Biochemist: The target is a DUF306 domain-containing protein from Prevotellaceae: MKNLSLIIASALAICSCSTPKTIGQATDLNGEWDIVEVNGKVVDTTKTEARPFIGFETSKNNVYGCAGCNNITGTMKLNTSRQTLDLSQVGATMMLCHDMTTEQSVLDALGHVKGYKATGEGRVDLTDNSGKTVLSLQKAK

The starting minibinder is: SRRRRYEKFRVDYRDADGNEMEMPILVPINEEAELELDGYHFYLFAEIEDGEPVLYVRAEKLPD

The two are predicted to dock like this:
Amino acid sequence: MKNLSLIIASALAICSCSTPKTIGQATDLNGEWDIVEVNGKVVDTTKTEARPFIGFETSKNNVYGCAGCNNITGTMKLNTSRQTLDLSQVGATMMLCHDMTTEQSVLDALGHVKGYKATGEGRVDLTDNSGKTVLSLQKAK
Amino acid sequence: SRRRRYEKFRVDYRDADGNEMEMPILVPINEEAELELDGYHFYLFAEIEDGEPVLYVRAEKLPD
């Protein structure tokens, strides 16, 4: 007796394979970044000869940019999985400008950089070996 | 005072260990720039020739 058809409404379920949220994704340093703060002090670009910025070429570990008066260039040591960054091999030109105070602060801070962290959309802080922010960057448009 | 005009150049050189290096650098137009890097003293001068930026480079090896 009895053929019963069972319709199993398995929710096929649509497997909501929600992709796990990507956590702590690598900050892409590649490109140009305005230097907006040095050791917590806002940069006054009305006083610098040129706009202070750092350009990173992460595929070649090159650095270029402007400290406010002089231009910088050199090789960085970058580890994106550990978020470490060493800028101690970056050099600068030797020009004179009316205001040298901003660039002296920028160049001093560059020598202390050991790491970096994202701090918001288009924002990165460069940090020293204790994790203290020494430069704050904004992605250039 | 006017802000400087810069152009980006790439300078190829060898470091103190003999590795091939590439130096991307902004150089002011019509003004000499100098820097010390990797055991060299560089002299850089850029100008516009026929609408194109041109870089002249001289390097002196620093003493050990």
């Amino acid at each position: 007796m009895k053929n019963l058809s069972l319709i199993i409404a398995s929710a096929l379920a649509i497997c909501s394979c929600s992709t796990p949220k990507t956590i702590g994704q690598a900050t892409d340093l590649n490109g140009e970044w305005d230097i907006v703060e040095v050791n917590g002090k806002v940069v006054d670009t009305t006083k610098t000869e040129a706009r202070p910025f750092i350009g990173f070429e992460t595929s070649k570990n090159n650095v270029y940019g402007c400290a406010g008066c002089n231009n910088i260039t050199g090789t960085m040591k970058l580890n994106t999985s550990r978020q470490t960054l060493d800028l101690s091999q970056v050099g600068a030109t030797m020009m004179l400008c009316h205001d040298m105070t901003t660039e002296q602060s920028v160049l001093d801070a560059l020598g202390h950089v050991k790491g970096y962290k994202a701090t918001g959309e288009g924002r990165v802080d460069l940090t020293d070996n204790s994790g203290k922010t020494v430069l704050s960057l904004q992605k250039a448009k | 005072s006017r802000r400087r005009r810069y152009e980006k150049f790439r300078v190829d050189y060898r470091d103190a260990d003999g590795n091939e290096m590439e130096m991307p650098i902004l150089v002011p137009i019509n003004e000499e720039a100098e820097l010390e890097l990797d055991g060299y003293h560089f002299y850089l001068f850029a100008e516009i020739e026929d609408g194109e930026p041109v870089l002249y480079v001289r390097a002196e090896k620093l003493p050990d």

Structural biologist: Every structure and outcome here is a computed prediction, not a laboratory measurement.

Biochemist: Does R2→Q + R10→E bind more tightly or more loosely than its parent, the starting design?

Structural biologist: Far more loosely, by prediction, so the parent stays. Binder R2 only grazes target E49, but R10 forms a salt bridge with target E57. The mutant has no reliable placement. Glutamate may repel E57, though the two mutations cannot be separated.

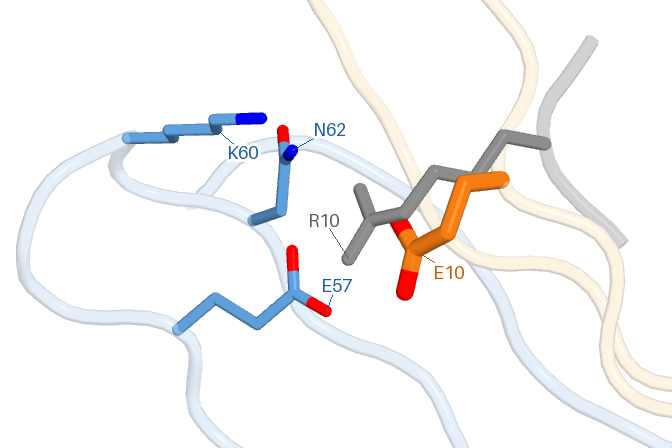
R10→E near target E57, K60 and N62, with the old side chain gray, the new one orange and target residues blue. In every panel, a dashed line is a polar contact in that particular model; the discussion ignores those that don't recur across predictions.

Biochemist: Does R14→V bind less well than the parent?

Structural biologist: No, it is predicted to bind about as well, and a tie leaves the parent in place. Neither side chain at this first-strand position keeps a steady hold on the target.

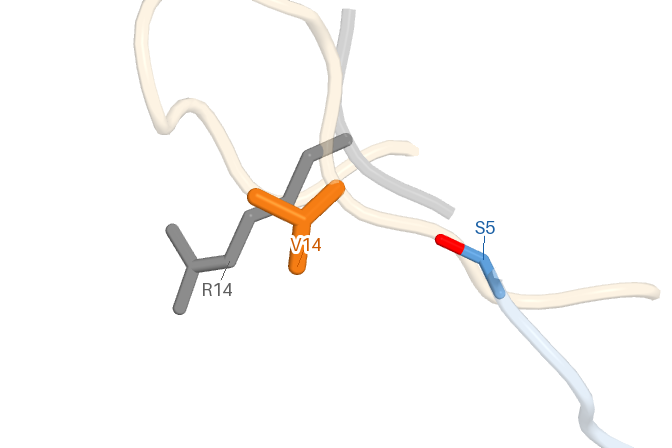
R14→V with target S5.

Biochemist: Is R4→W + K8→V better, worse or equivalent?

Structural biologist: A far worse binder, as modelled. Loop residue R4 and first-strand K8 form salt bridges with target E49 and E57 and lie against target M95 and Y64, respectively. Neither hydrophobic replacement keeps a lasting contact, and binder Y6 leaves target N71. Losing the charge pairs probably contributes.

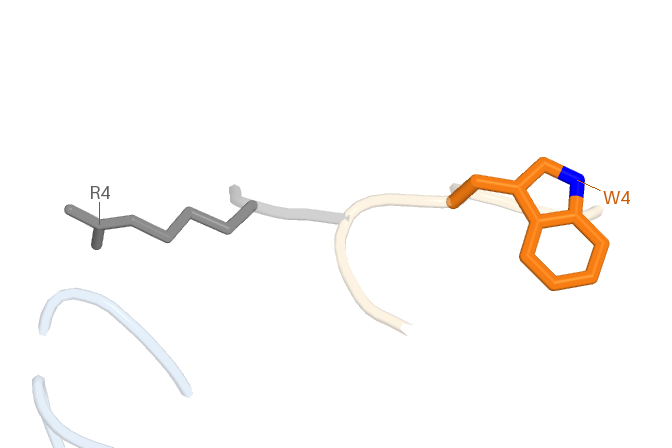
R4→W on the binder.

Biochemist: Does L26→E + E31→R weaken or strengthen the grip?

Structural biologist: It weakens the predicted grip. Second-strand L26 nestles against target F53, G65 and N71; glutamate keeps only the F53 contact and the backbone hydrogen bond to N71. The new loop arginine gains contacts with target M95 and L96, while binder R4 loses its M95 contact. Partly burying a charge at position 26 may be the cost.

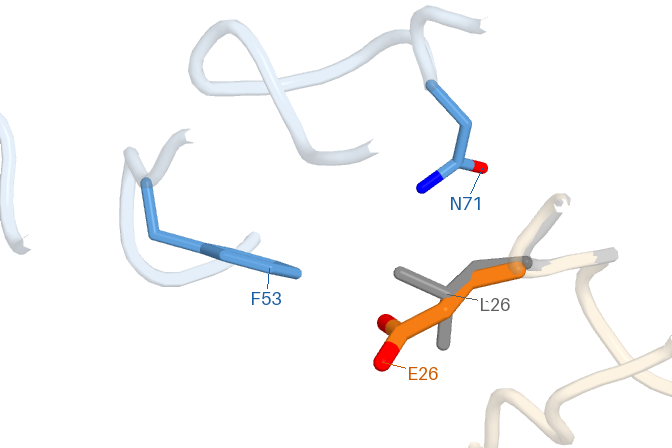
L26→E with target F53 and N71.

Biochemist: Does D12→E strengthen binding?

Structural biologist: No, computed binding stays about the same. This first-strand aspartate has no stable partner, and the longer glutamate merely brushes target I7.

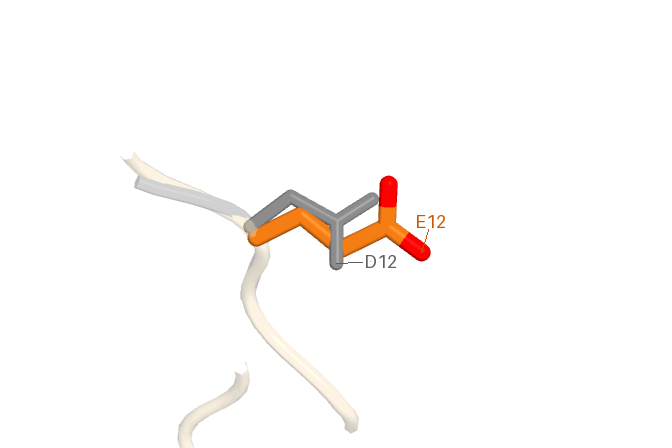
D12→E on the binder.

Biochemist: Is binding tighter or looser with D12→E + P24→I?

Structural biologist: Tighter, in the prediction, and this becomes the parent. Second-strand I24 keeps proline's contacts with target N62, Y64 and T73 and adds packing against E57. Binder K8 switches from target E57 to E32, and binder H41 meets target M94. Position 12 makes no steady contact and D12→E alone is neutral, so the larger isoleucine probably supplies the gain.

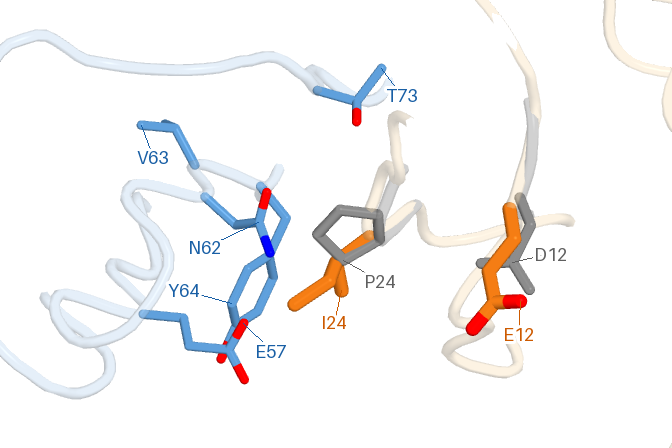
P24→I and D12→E with target E57, N62, Y64 and T73.

Biochemist: Does Y13→F bind less well than this new parent?

Structural biologist: No, about as well, as modelled. Neither first-strand ring engages the target, so the hydroxyl seems dispensable. Elsewhere, binder Y6 gains a hydrogen bond to target C69, while some packing against target M94 disappears.

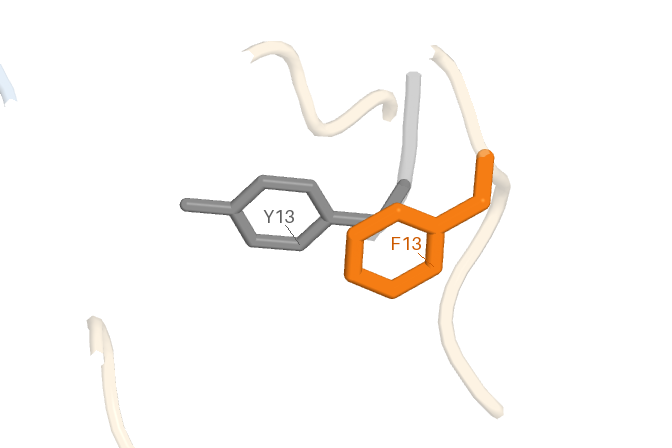
Y13→F on the binder.

Biochemist: How does E22→R rate: better, worse or equivalent?

Structural biologist: Far worse in predicted binding. Second-strand E22 forms a salt bridge with target K60 and a hydrogen bond with target N62. With arginine, no dependable binding arrangement emerges, plausibly because a positive charge now faces the lysine.

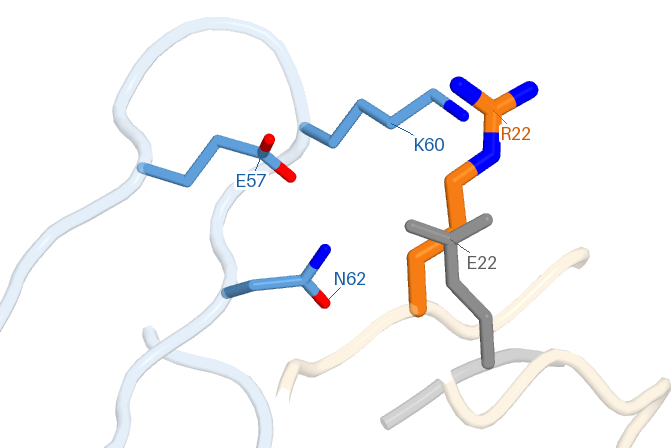
E22→R with target E57, K60 and N62.

Biochemist: Does R10→H + E22→F loosen or firm up the grip?

Structural biologist: It greatly loosens the modelled grip. The salt bridges to target E57 and K60 both vanish: histidine only skims target I8, L12 and E57, and phenylalanine rests on target N62. The binder also shifts, suggesting that these charge pairs help position it.

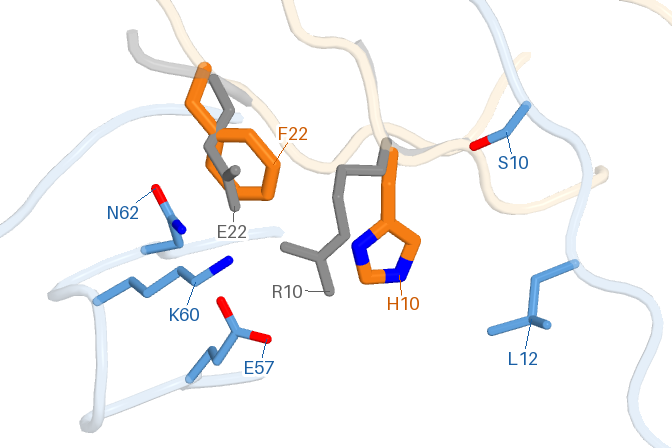
R10→H and E22→F with target L12, E57, K60 and N62.

Biochemist: Does R58→D make binding stronger?

Structural biologist: Yes, predicted binding strengthens, and this becomes the parent. Neither residue at this fifth-strand position holds the target, yet binder K8 gains backbone pairing and packing with target L12, and binder F9 meets target S10. The effect appears indirect, and the contacts do not reveal its cause.

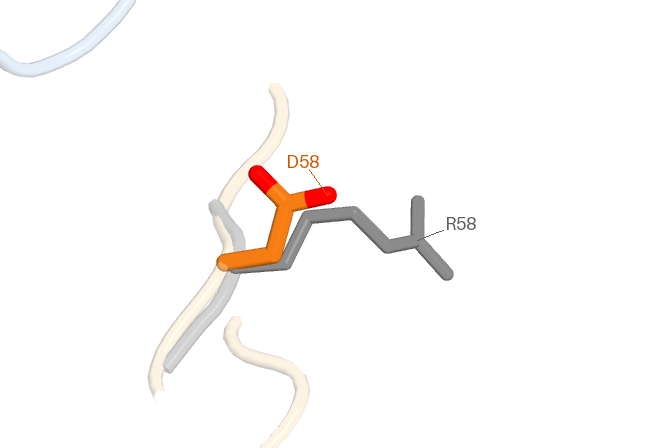
R58→D on the binder.

Biochemist: On this parent, does R14→V bind more tightly or more loosely?

Structural biologist: Neither; it is expected to bind about as well. Binder R14 now pairs its backbone with target S5 and leans on target L6. Valine does both too, so the charge seems unnecessary.

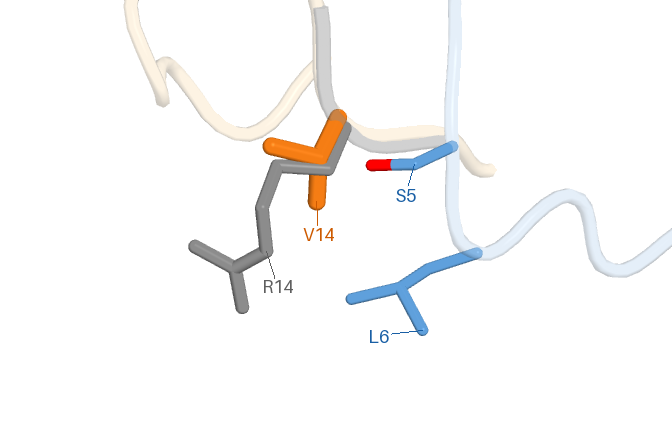
R14→V with target S5 and L6.

Biochemist: Does V11→I + K61→V bind less well?

Structural biologist: Yes, less well, by prediction. First-strand V11 lightly touches target I7 to A9, and fifth-strand K61 grazes target M1 to N3. Both replacements lose these contacts, and binder K8 and F9 release target L12 and S10. Either mutation could be unsettling the target's N-terminal segment.

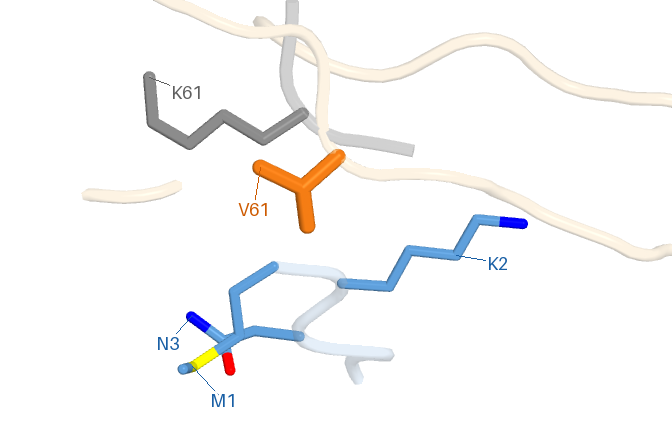
K61→V with target M1, K2 and N3.

Biochemist: Is E12→R + E31→Y a better, worse or equivalent binder?

Structural biologist: Far worse, as computed. In the parent, E12 pairs with target I8 through the backbone, and loop residue E31 just reaches target M95. The mutant cannot be placed with confidence, and those modest contacts do not explain so large a drop.

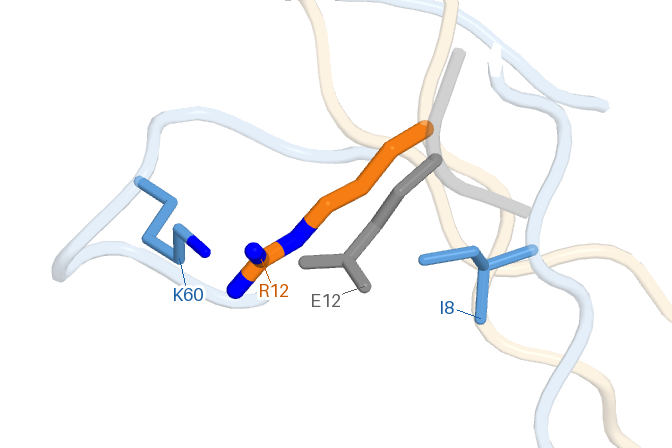
E12→R with target I8 and K60.

Biochemist: Does L37→K weaken or strengthen the hold?

Structural biologist: It weakens the predicted hold. Third-strand L37 sits lightly against target T73, G74, Q89 and G91, whereas lysine brushes only the first two. A charge may be poorly accommodated beside this uncharged patch.

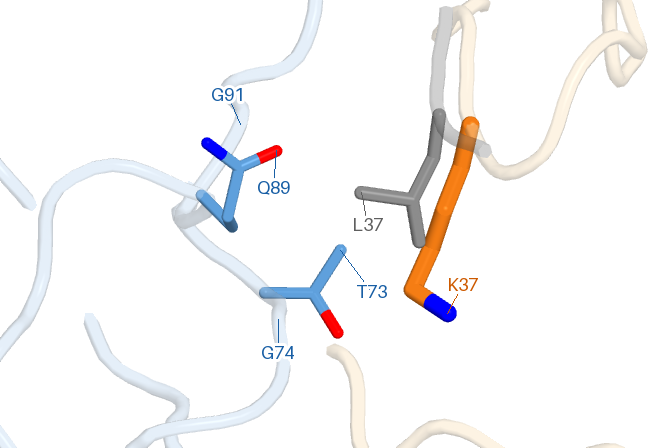
L37→K with target T73, G74, Q89 and G91.

Biochemist: Does Y13→M strengthen binding?

Structural biologist: No, modelled binding is about the same. Binder Y13 now lies against target L4 and I7, and methionine, being hydrophobic, covers both. Neighboring binder residues add backbone hydrogen bonds without evident benefit.

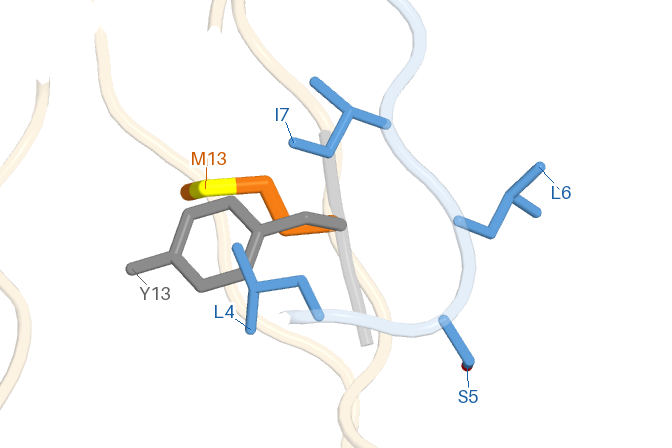
Y13→M with target L4, S5, L6 and I7.

Biochemist: Does E36→R bind more tightly or more loosely?

Structural biologist: Neither, according to the prediction. Third-strand E36 rests against target M94, which arginine only grazes. With no salt bridge to the target at stake, charge reversal appears tolerable.

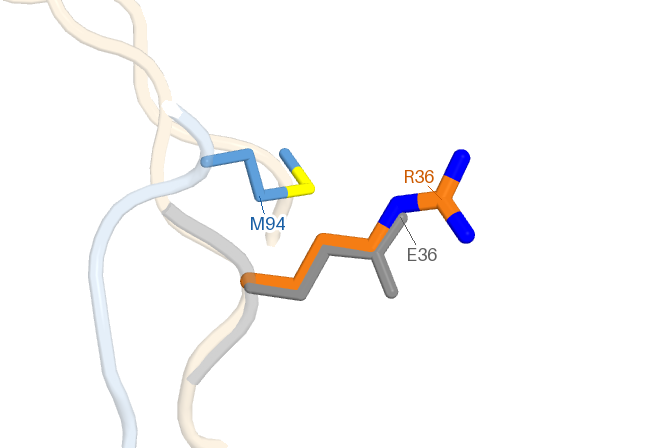
E36→R with target M94.

Biochemist: Does V11→I + L37→Y bind less well than the parent?

Structural biologist: Yes, it is predicted to bind less well. Isoleucine keeps valine's faint contacts with target I7 to A9, while tyrosine trades leucine's light, broad touch for packing against target G74. Extra bulk may fit poorly, but neither mutation can be singled out.

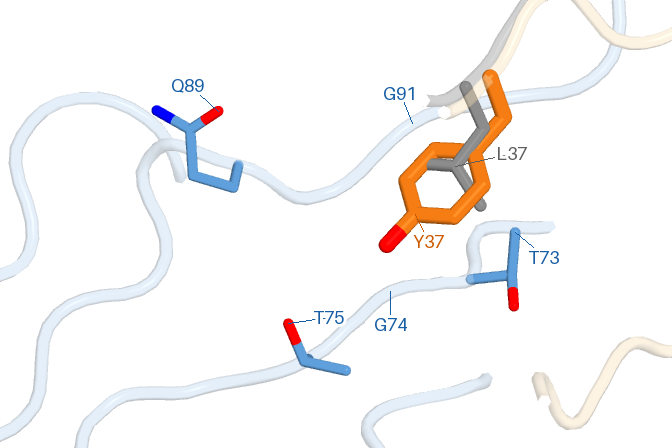
L37→Y with target T73, G74, Q89 and G91.

Biochemist: Is E22→D better, worse or equivalent?

Structural biologist: Equivalent, as modelled. The shorter aspartate loses the hydrogen bond to target N62 and the packing against target K60, but keeps the K60 salt bridge. Alongside the arginine and phenylalanine designs, this suggests that negative charge matters most here.

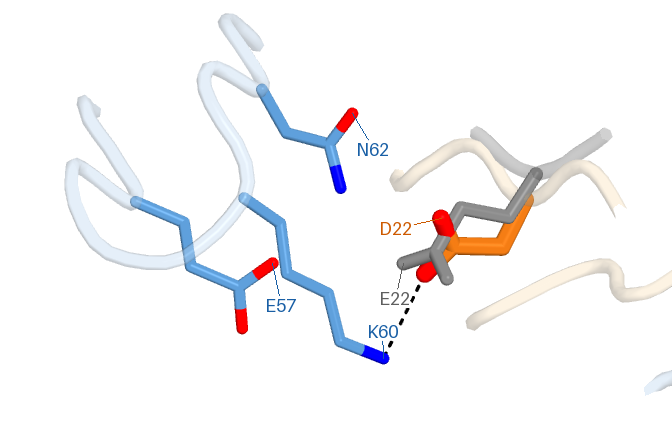
E22→D with target E57, K60 and N62.

Biochemist: Does F9→I + L37→K weaken or strengthen the grip?

Structural biologist: It weakens the computed grip. First-strand F9 covers target S10 and A11, which isoleucine fails to do, and binder Y13 and R14 lose contacts with target L4, I7 and S5. Lysine again only skims target T73 and G74. Since L37→K is unfavorable alone, the share of F9→I is uncertain.

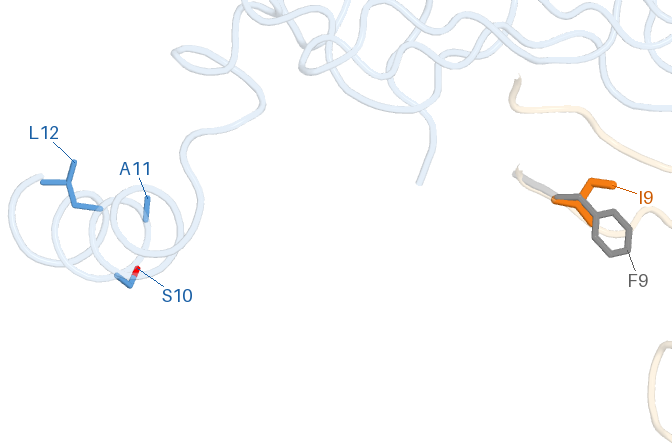
F9→I with target S10, A11 and L12.

Biochemist: Which design is best overall?

Structural biologist: The one carrying D12→E + P24→I + R58→D, which has a confidently modelled interface and is predicted to bind better than the start: SRRRRYEKFRVEYRDADGNEMEMIILVPINEEAELELDGYHFYLFAEIEDGEPVLYVDAEKLPD

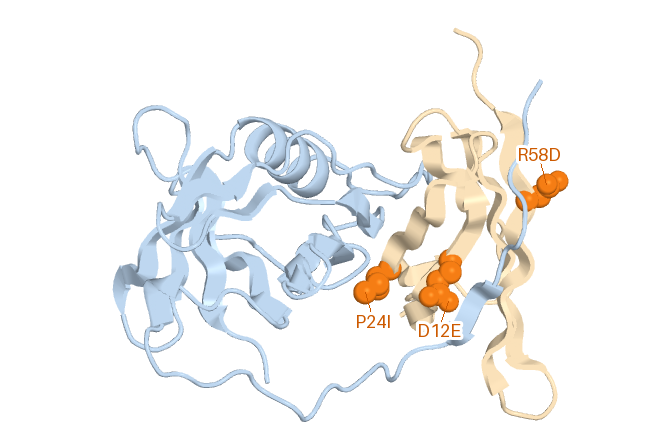
The final complex, with the target pale blue, the binder pale orange and the side chains of D12→E, P24→I and R58→D as orange spheres.

Biochemist: What does this target want from a binder?

Structural biologist: The predictions favor a hydrophobic second strand, with I24 against target N62 and Y64, and L26 against target F53 and N71. They also favor complementary charges: most clearly an acid at binder position 22 for target K60, and probably R4, K8 and R10 for target E49, E32 and E57.

The binder's first strand pairs with the target's N-terminal segment through the backbone, with F9 and an aromatic or methionine at position 13 adding packing. On the third strand, E34 and L35 hold target G91 to M94. Aspartate is preferred over arginine at binder position 58, apparently indirectly.

The predictions disfavor arginine at binder position 22 and lysine at 37. Less certainly, since the mutations come in pairs, they also argue against removing the basic residues at 4, 8 and 10, placing a charge at 26, or enlarging V11.